# Mutating a minibinder against a Methylobacter coiled-coil protein

The target is a coiled coil domain-containing protein from Methylobacter.

Target sequence: MKQREVYEHKLQTQLDEWNAAIDQLKVRADQAEADAKVEYDKHIDELRQKQQIALSKLEELRQAGDEAWENLKADVEAASNSLGESVNLATARFK

Starting binder, 80 residues: DRPLFKRAKAISQAIQQGKAPTVELRMKMVGEISALALRLKNGFYKRMLVVALQYLRDKAKDPEEKKAIEDAIAAIKASS

Predicted complex (target, then binder):
């Protein structure tokens, strides 16, 4: 019980950090010249879609019984890691 | 809470899928999402709806639509 809740809280915290990073990238995109803004907005659109997928999987994990939880945990971790990698790449490329 | 959340999520998904063709309709639907979200007790559901609204804001072209979405986000965050 506590271990499961602690883990779910850690995932939620990580997703909150990615949300803040995406918000900062949007600020950069809105300040960019027209050509760069078009490309940056496409990347942000993709990040927001991944973000919604990761949150939906975490919601499923939070609803799951103990048996299903272990299987869904891997799905949430994969979605969170994919989002994090994409955020890190965008952060390095947006100037 | 979950039935209210599912209603709000369905409204946001309809906008995402292009089922709301006018700015005026989308702004009204954003208002409905906000009203439902403010009734939620579960902060995680509120957070999920904020993210859906951020996506809709980022895709919106009309400044009034963007402002309506930003106001909804702010209201939900203040209620958390």
């Amino acid at each position: 019980m506590k271990q499961r809740e602690v883990y779910e809280h850690k995932l939620q915290t990580q997703l909150d950090e990615w949300n803040a990073a995406i918000d900062q990238l949007k600020v950069r995109a809105d300040q960019a010249e027209a050509d760069a803004k078009v490309e940056y907005d496409k990347h942000i659109d993709e990040l927001r879609q991944k973000q919604q997928i990761a949150l939906s999987k975490l919601e499923e994990l939070r609803q799951a019984g103990d048996e299903a939880w272990e299987n869904l945990k891997a799905d949430v971790e994969a979605a969170s890691n994919s989002l994090g990698e994409s955020v890190n790449l965008a952060t390095a490329r947006f100037k | 809470d979950r039935p209210l959340f599912k209603r709000a999520k369905a409204i946001s998904q309809a906008i995402q899928q292009g089922k709301a063709p006018t700015v005026e309709l989308r702004m009204k639907m954003v208002g409905e999402i906000s009203a439902l979200a403010l009734r939620l007790k579960n902060g995680f559901y509120k957070r999920m709806l904020v993210v859906a609204l951020q996506y809709l804001r980022d895709k919106a072209k009309d400044p009034e639509e963007k402002k309506a979405i930003e106001d909804a986000i702010a209201a939900i965050k203040a209620s958390s």

The site lies on the target's helices, spanning Gln12 to Lys26 and Ile44 to Gln63. Structures and outcomes alike are computed rather than measured, so every verdict on binding is a prediction drawn from a modelled interface. Each mutant is made from, and compared with, the best binder so far, called the incumbent.

## 1. Q54L and K59N

What follows when the binder's third helix takes Q54L and K59N?

Prediction: The modelled interface deteriorates, and the starting design stays. Leu54 still lies against target Arg48 but loses glutamine's hydrogen bonds to it and to target Asp23. Asn59 replaces a salt bridge to target Asp45 with a hydrogen bond. Either loss could be responsible.

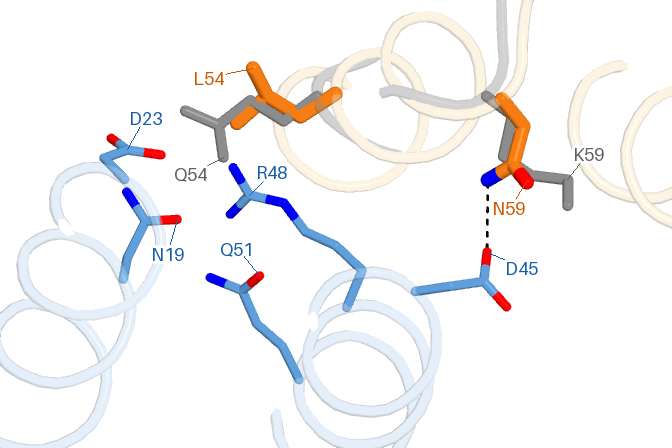
Q54L and K59N, with old side chains gray, new ones orange, and target residues including Asp23, Asp45 and Arg48 blue. Throughout, dashed lines are the polar contacts of just the one model drawn; the description keeps to bonds found in a majority of the models.

## 2. R47K and M48F

How do R47K and M48F, earlier in that helix, fare?

Prediction: The pair is predicted to stabilize the complex and is carried forward. Lys47 keeps the salt bridge to target Asp16 but leaves Gln12. Phe48 rests on target Leu55 and Ser56, where methionine touched Leu55 and Glu59, and binder Phe5 now meets Glu59. The ring may cover this patch better, though neither mutation is tested alone.

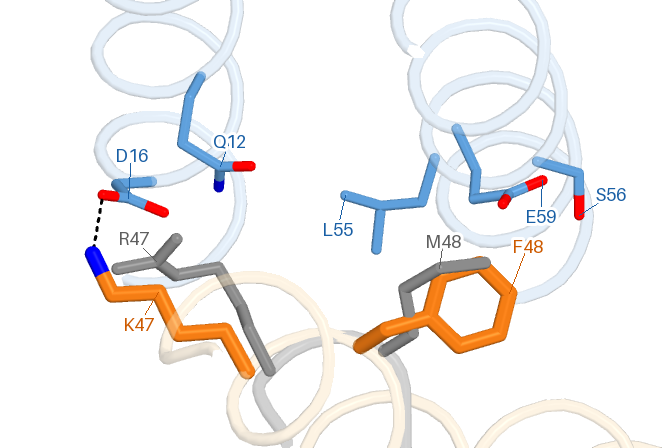
R47K and M48F beside target Gln12, Asp16, Leu55, Ser56 and Glu59.

## 3. Y55R and K59P

What do Y55R and K59P do late in helix 3?

Prediction: The modelled interface deteriorates sharply, leaving the incumbent in place. Neither new residue holds a steady contact, so the bonds to target Asp45 disappear, along with tyrosine's packing on Asp45 and Arg48. The binder shifts and loses contacts with target Gln52, Leu55 and Gln63. Proline may also disturb the helix.

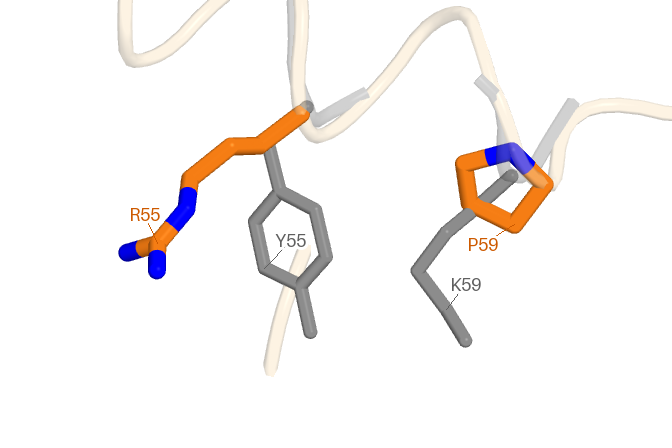
Y55R and K59P, with the old binder overlaid on the new pose and no target residue near enough to draw.

## 4. F5H and F48I

What if F5H in helix 1 accompanies F48I?

Prediction: This mutant is expected to destabilize the complex and is dropped. Ile48 touches target Glu59 instead of Leu55 and Ser56. His5 trades packing on Glu59 for a hydrogen bond, while binder Arg2 loses its salt bridge there. Reduced cover of hydrophobic Leu55 is one plausible cost.

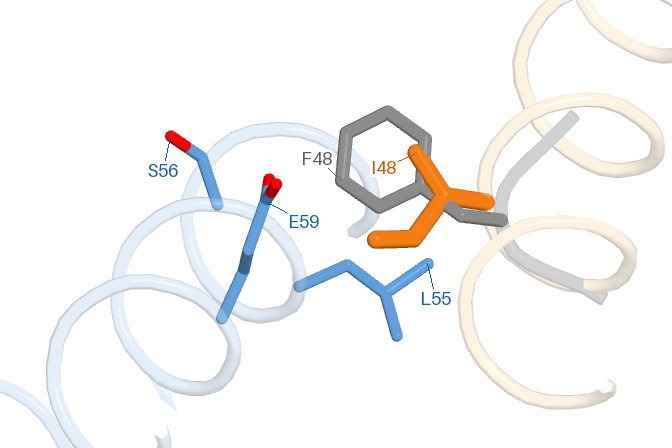
F48I near target Leu55, Ser56 and Glu59.

## 5. F44Q

What is the effect of F44Q, early in helix 3?

Prediction: A large destabilization is predicted, so Phe44 stays. Its ring lies against target Gln12, Leu58, Glu59 and Arg62. Glutamine adds a hydrogen bond to Gln12 but loses Leu58 and Glu59, suggesting that a polar bond cannot replace nonpolar packing here.

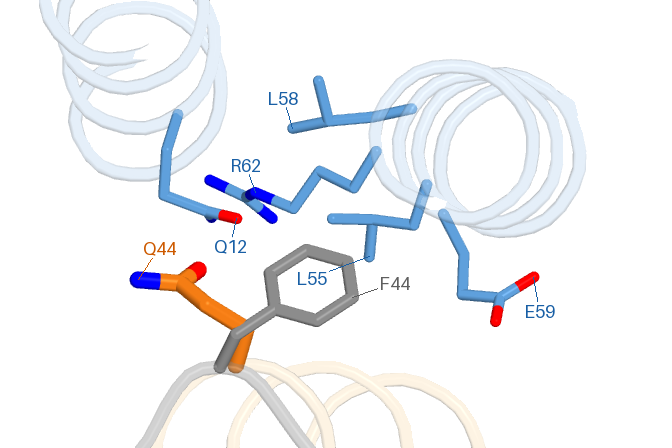
F44Q among target Gln12, Leu55, Leu58, Glu59 and Arg62.

## 6. N42D and Y45R

How does the complex respond to N42D in a binder loop and Y45R in helix 3?

Prediction: The modelled interface improves, making this the incumbent. Asn42 only grazes target Arg62, whereas Asp42 forms a salt bridge with it. Arg45 keeps tyrosine's packing on target Glu59 and adds a salt bridge, as binder Arg2 loses its own. These pairings apparently outweigh the like charges now close together: Asp42 with Glu59, and Arg45 with Arg62.

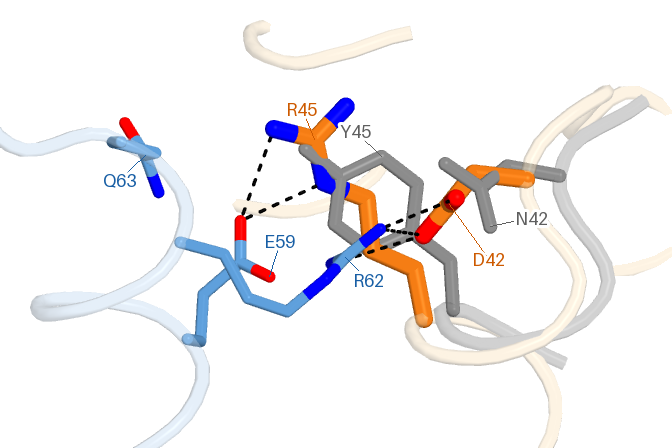
N42D and Y45R facing target Glu59, Arg62 and Gln63.

## 7. Q54Y

What does Q54Y do alone?

Prediction: It strongly destabilizes the modelled complex and is discarded. Tyrosine packs against target Arg48, as glutamine does, but lacks the hydrogen bond. The position seems to need a suitably placed polar group as well as contact.

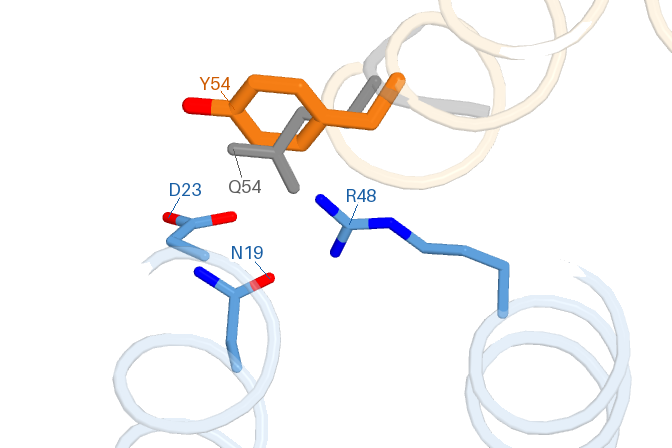
Q54Y beside target Asn19, Asp23 and Arg48.

## 8. F44Y and Q54R

What comes of combining F44Y with Q54R?

Prediction: The incumbent holds, as the modelled interface deteriorates greatly. Tyr44 retains target Gln12 and Arg62 but loses Leu55, Leu58 and Glu59, perhaps because its hydroxyl is costly to bury. Arg54 gains a salt bridge to target Asp23 but gives up the hydrogen bond to Arg48. Binder Asp42 also loses its salt bridge.

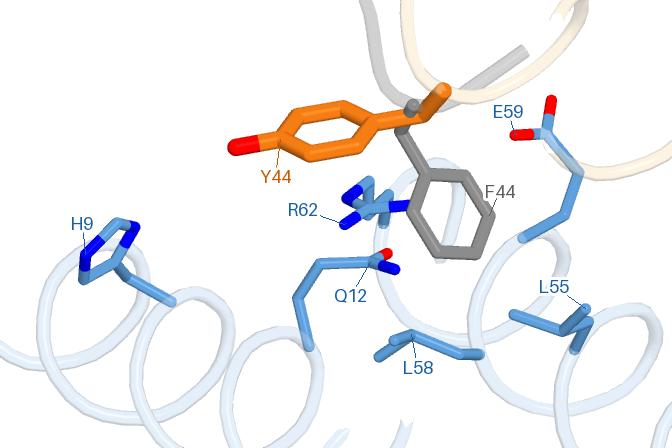
F44Y with target residues including Gln12, Leu55, Leu58 and Arg62.

## 9. F44Y and Q54Y

And if F44Y comes with Q54Y?

Prediction: Severe destabilization is computed, and neither mutation is kept. Tyr44 again loses the target leucines, and Tyr54 the hydrogen bond to target Arg48, although binder Tyr55 gains one to target Gln49. Since Q54Y alone is very costly, the share due to F44Y is unclear.

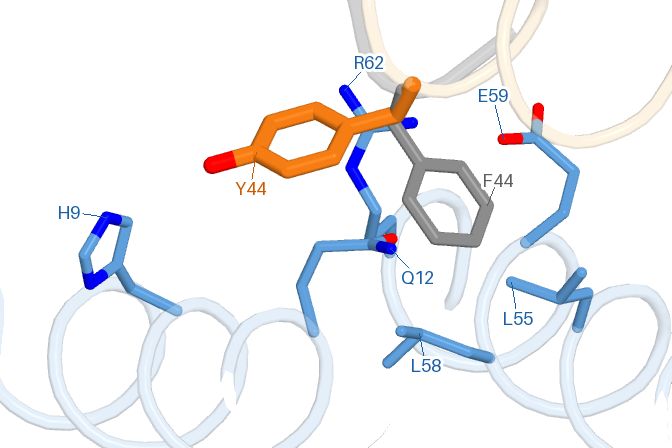
F44Y amid target His9, Gln12, Leu55, Leu58, Glu59 and Arg62.

## 10. R45F and K47Y

What happens when R45F and K47Y put rings on helix 3?

Prediction: The modelled interface deteriorates badly, and the incumbent remains. Neutral rings cannot reproduce the salt bridges to target Glu59 and Asp16, which may explain the result. The mutant cannot be placed reliably, so its contacts are unknown.

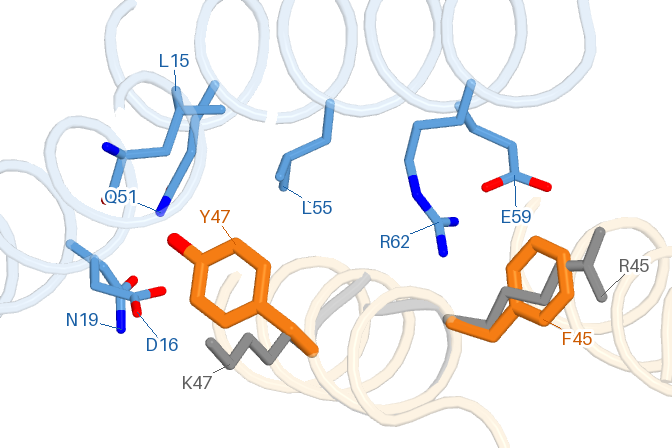
R45F and K47Y overlaid on the earlier design's pose, near target residues including Asp16, Glu59 and Arg62.

## 11. D42E

Does lengthening the loop's acid through D42E matter?

Prediction: It is predicted to destabilize the complex greatly, so Asp42 stays. The salt bridge to target Arg62 vanishes, Glu42 finds no lasting partner, and the binder shifts. With charge unchanged, side-chain geometry is the likely difference.

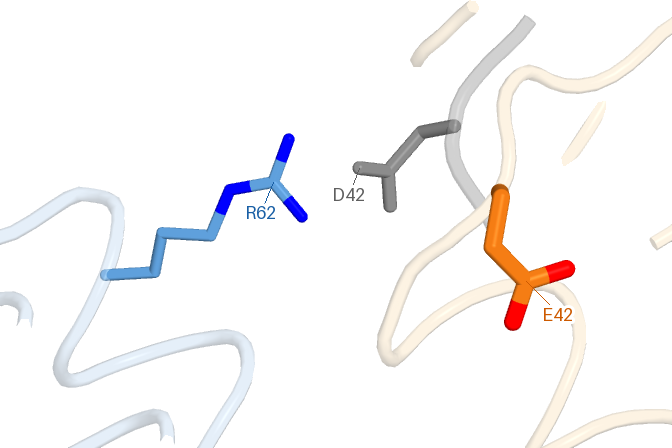
D42E with target Arg62.

## 12. D42P and R45L

How does a mutant bearing D42P and R45L compare?

Prediction: Its modelled complex is far less stable, and it is set aside. The mutations remove the charges that pair with target Arg62 and Glu59, a plausible cause. No trustworthy placement emerges from which to read new contacts.

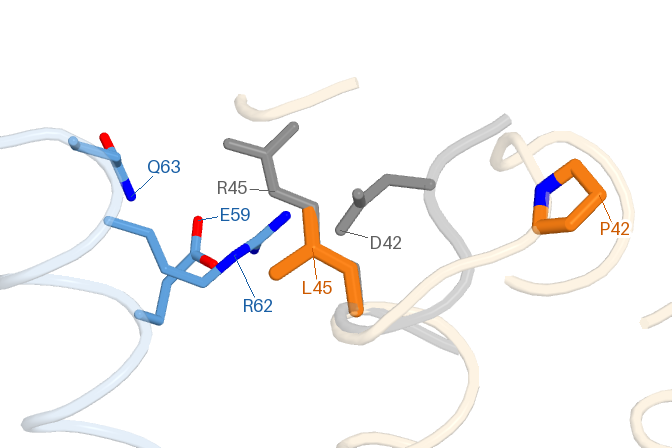
D42P and R45L superimposed on the earlier design's pose, with target Glu59, Arg62 and Gln63.

## 13. R45H and Y55N

What results from R45H together with Y55N?

Prediction: The modelled interface is essentially unchanged in quality, and the incumbent stays. His45 hydrogen-bonds to target Glu59, binder Arg2 regains its salt bridge there, and nearby like-charge pairings ease. Asn55 keeps target Arg48 but loses Asp45 and Gln49, while binder Gln16 loses its bond to target Gln52. Gains and losses may cancel.

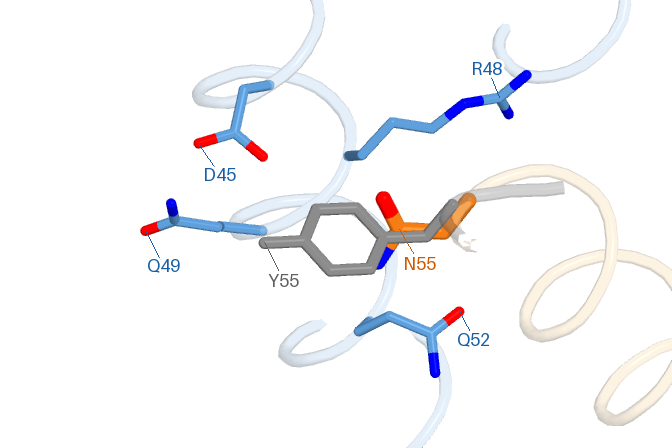
Y55N beside target Asp45, Arg48, Gln49 and Gln52.

## 14. A52Y and D58L

Where do A52Y and D58L, both in helix 3, lead?

Prediction: They are expected to destabilize the complex considerably and are rejected. Tyr52 leans on target Gln52, which alanine scarcely reaches. Leu58 meets target Asp41, Ile44 and Asp45, abandoning aspartate's contact with Lys26 and salt bridge to Arg48. The added packing may not repay that lost charge pair.

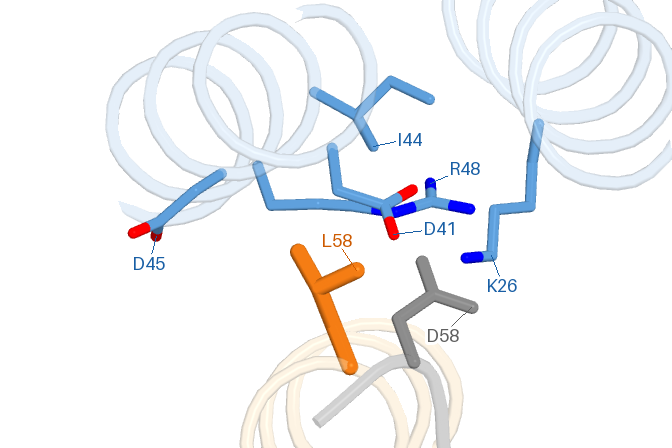
D58L among target Lys26, Asp41, Ile44, Asp45 and Arg48.

## 15. Q54E

What if Q54E turns the binder's amide into an acid?

Prediction: The modelled interface deteriorates steeply, so Gln54 remains. Glutamate forms a salt bridge with target Arg48 but sits near negatively charged Asp23, and binder Arg45 loses its packing on target Glu59. A neutral amide probably suits this spot between opposite charges better.

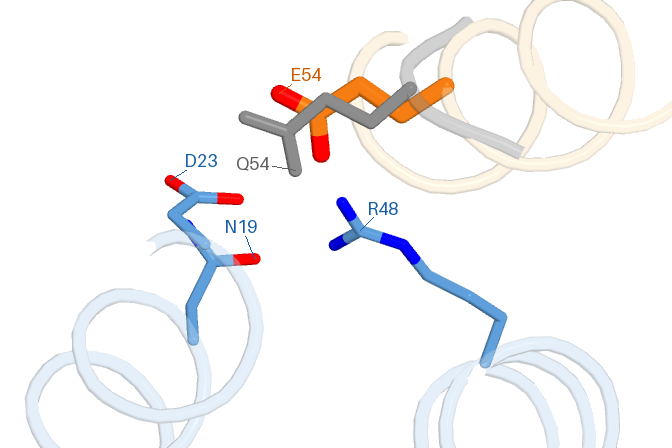
Q54E near target Asn19, Asp23 and Arg48.

## 16. A52N

How does A52N affect the complex?

Prediction: The modelled interface improves, and the mutant becomes the incumbent. Where alanine only brushes target Gln52, asparagine hydrogen-bonds to it, and binder Tyr55 now packs there too. A small amide appears to complement this polar surface.

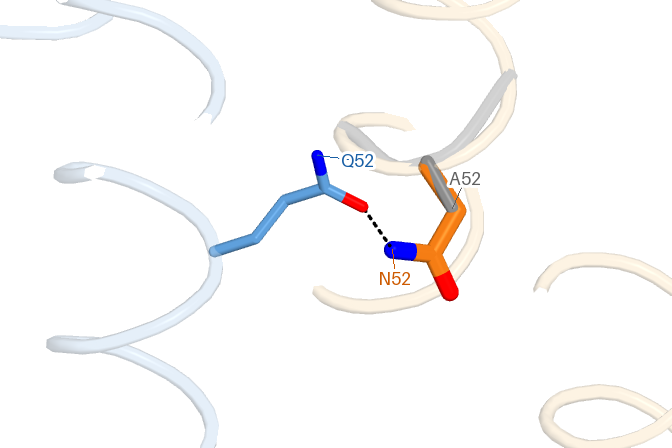
A52N with target Gln52.

## What this target wants

The best design carries N42D, Y45R, R47K, M48F and A52N. Its interface is modelled with confidence, and its complex is predicted to be far more stable than the starting one.

Final sequence: DRPLFKRAKAISQAIQQGKAPTVELRMKMVGEISALALRLKDGFRKKFLVVNLQYLRDKAKDPEEKKAIEDAIAAIKASS

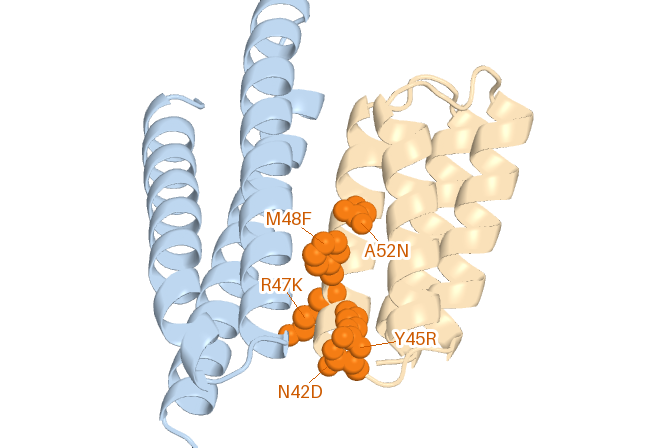
The whole final complex, with the target pale blue, the binder pale orange and the side chains changed from the start as orange spheres.

The predictions favor a hydrophobic patch on binder helix 3, with Phe44 against target Leu55 and Leu58 and, less certainly, Phe48 over Leu55. Around it they favor matched charges: a short acid at binder position 42 for target Arg62, and probably Arg45, Lys47, Asp58 and Lys59 for target Glu59, Asp16, Arg48 and Asp45, respectively. Those latter positions change only in paired mutations, and His45 is tolerated alongside Asn55.

Neutral amides are favored at binder position 52, facing target Gln52, and at 54, between target Asp23 and Arg48. The predictions discourage polar groups at binder position 44, a longer acid at 42, charge or a ring at 54, and exchanging salt bridges for hydrophobic side chains or proline.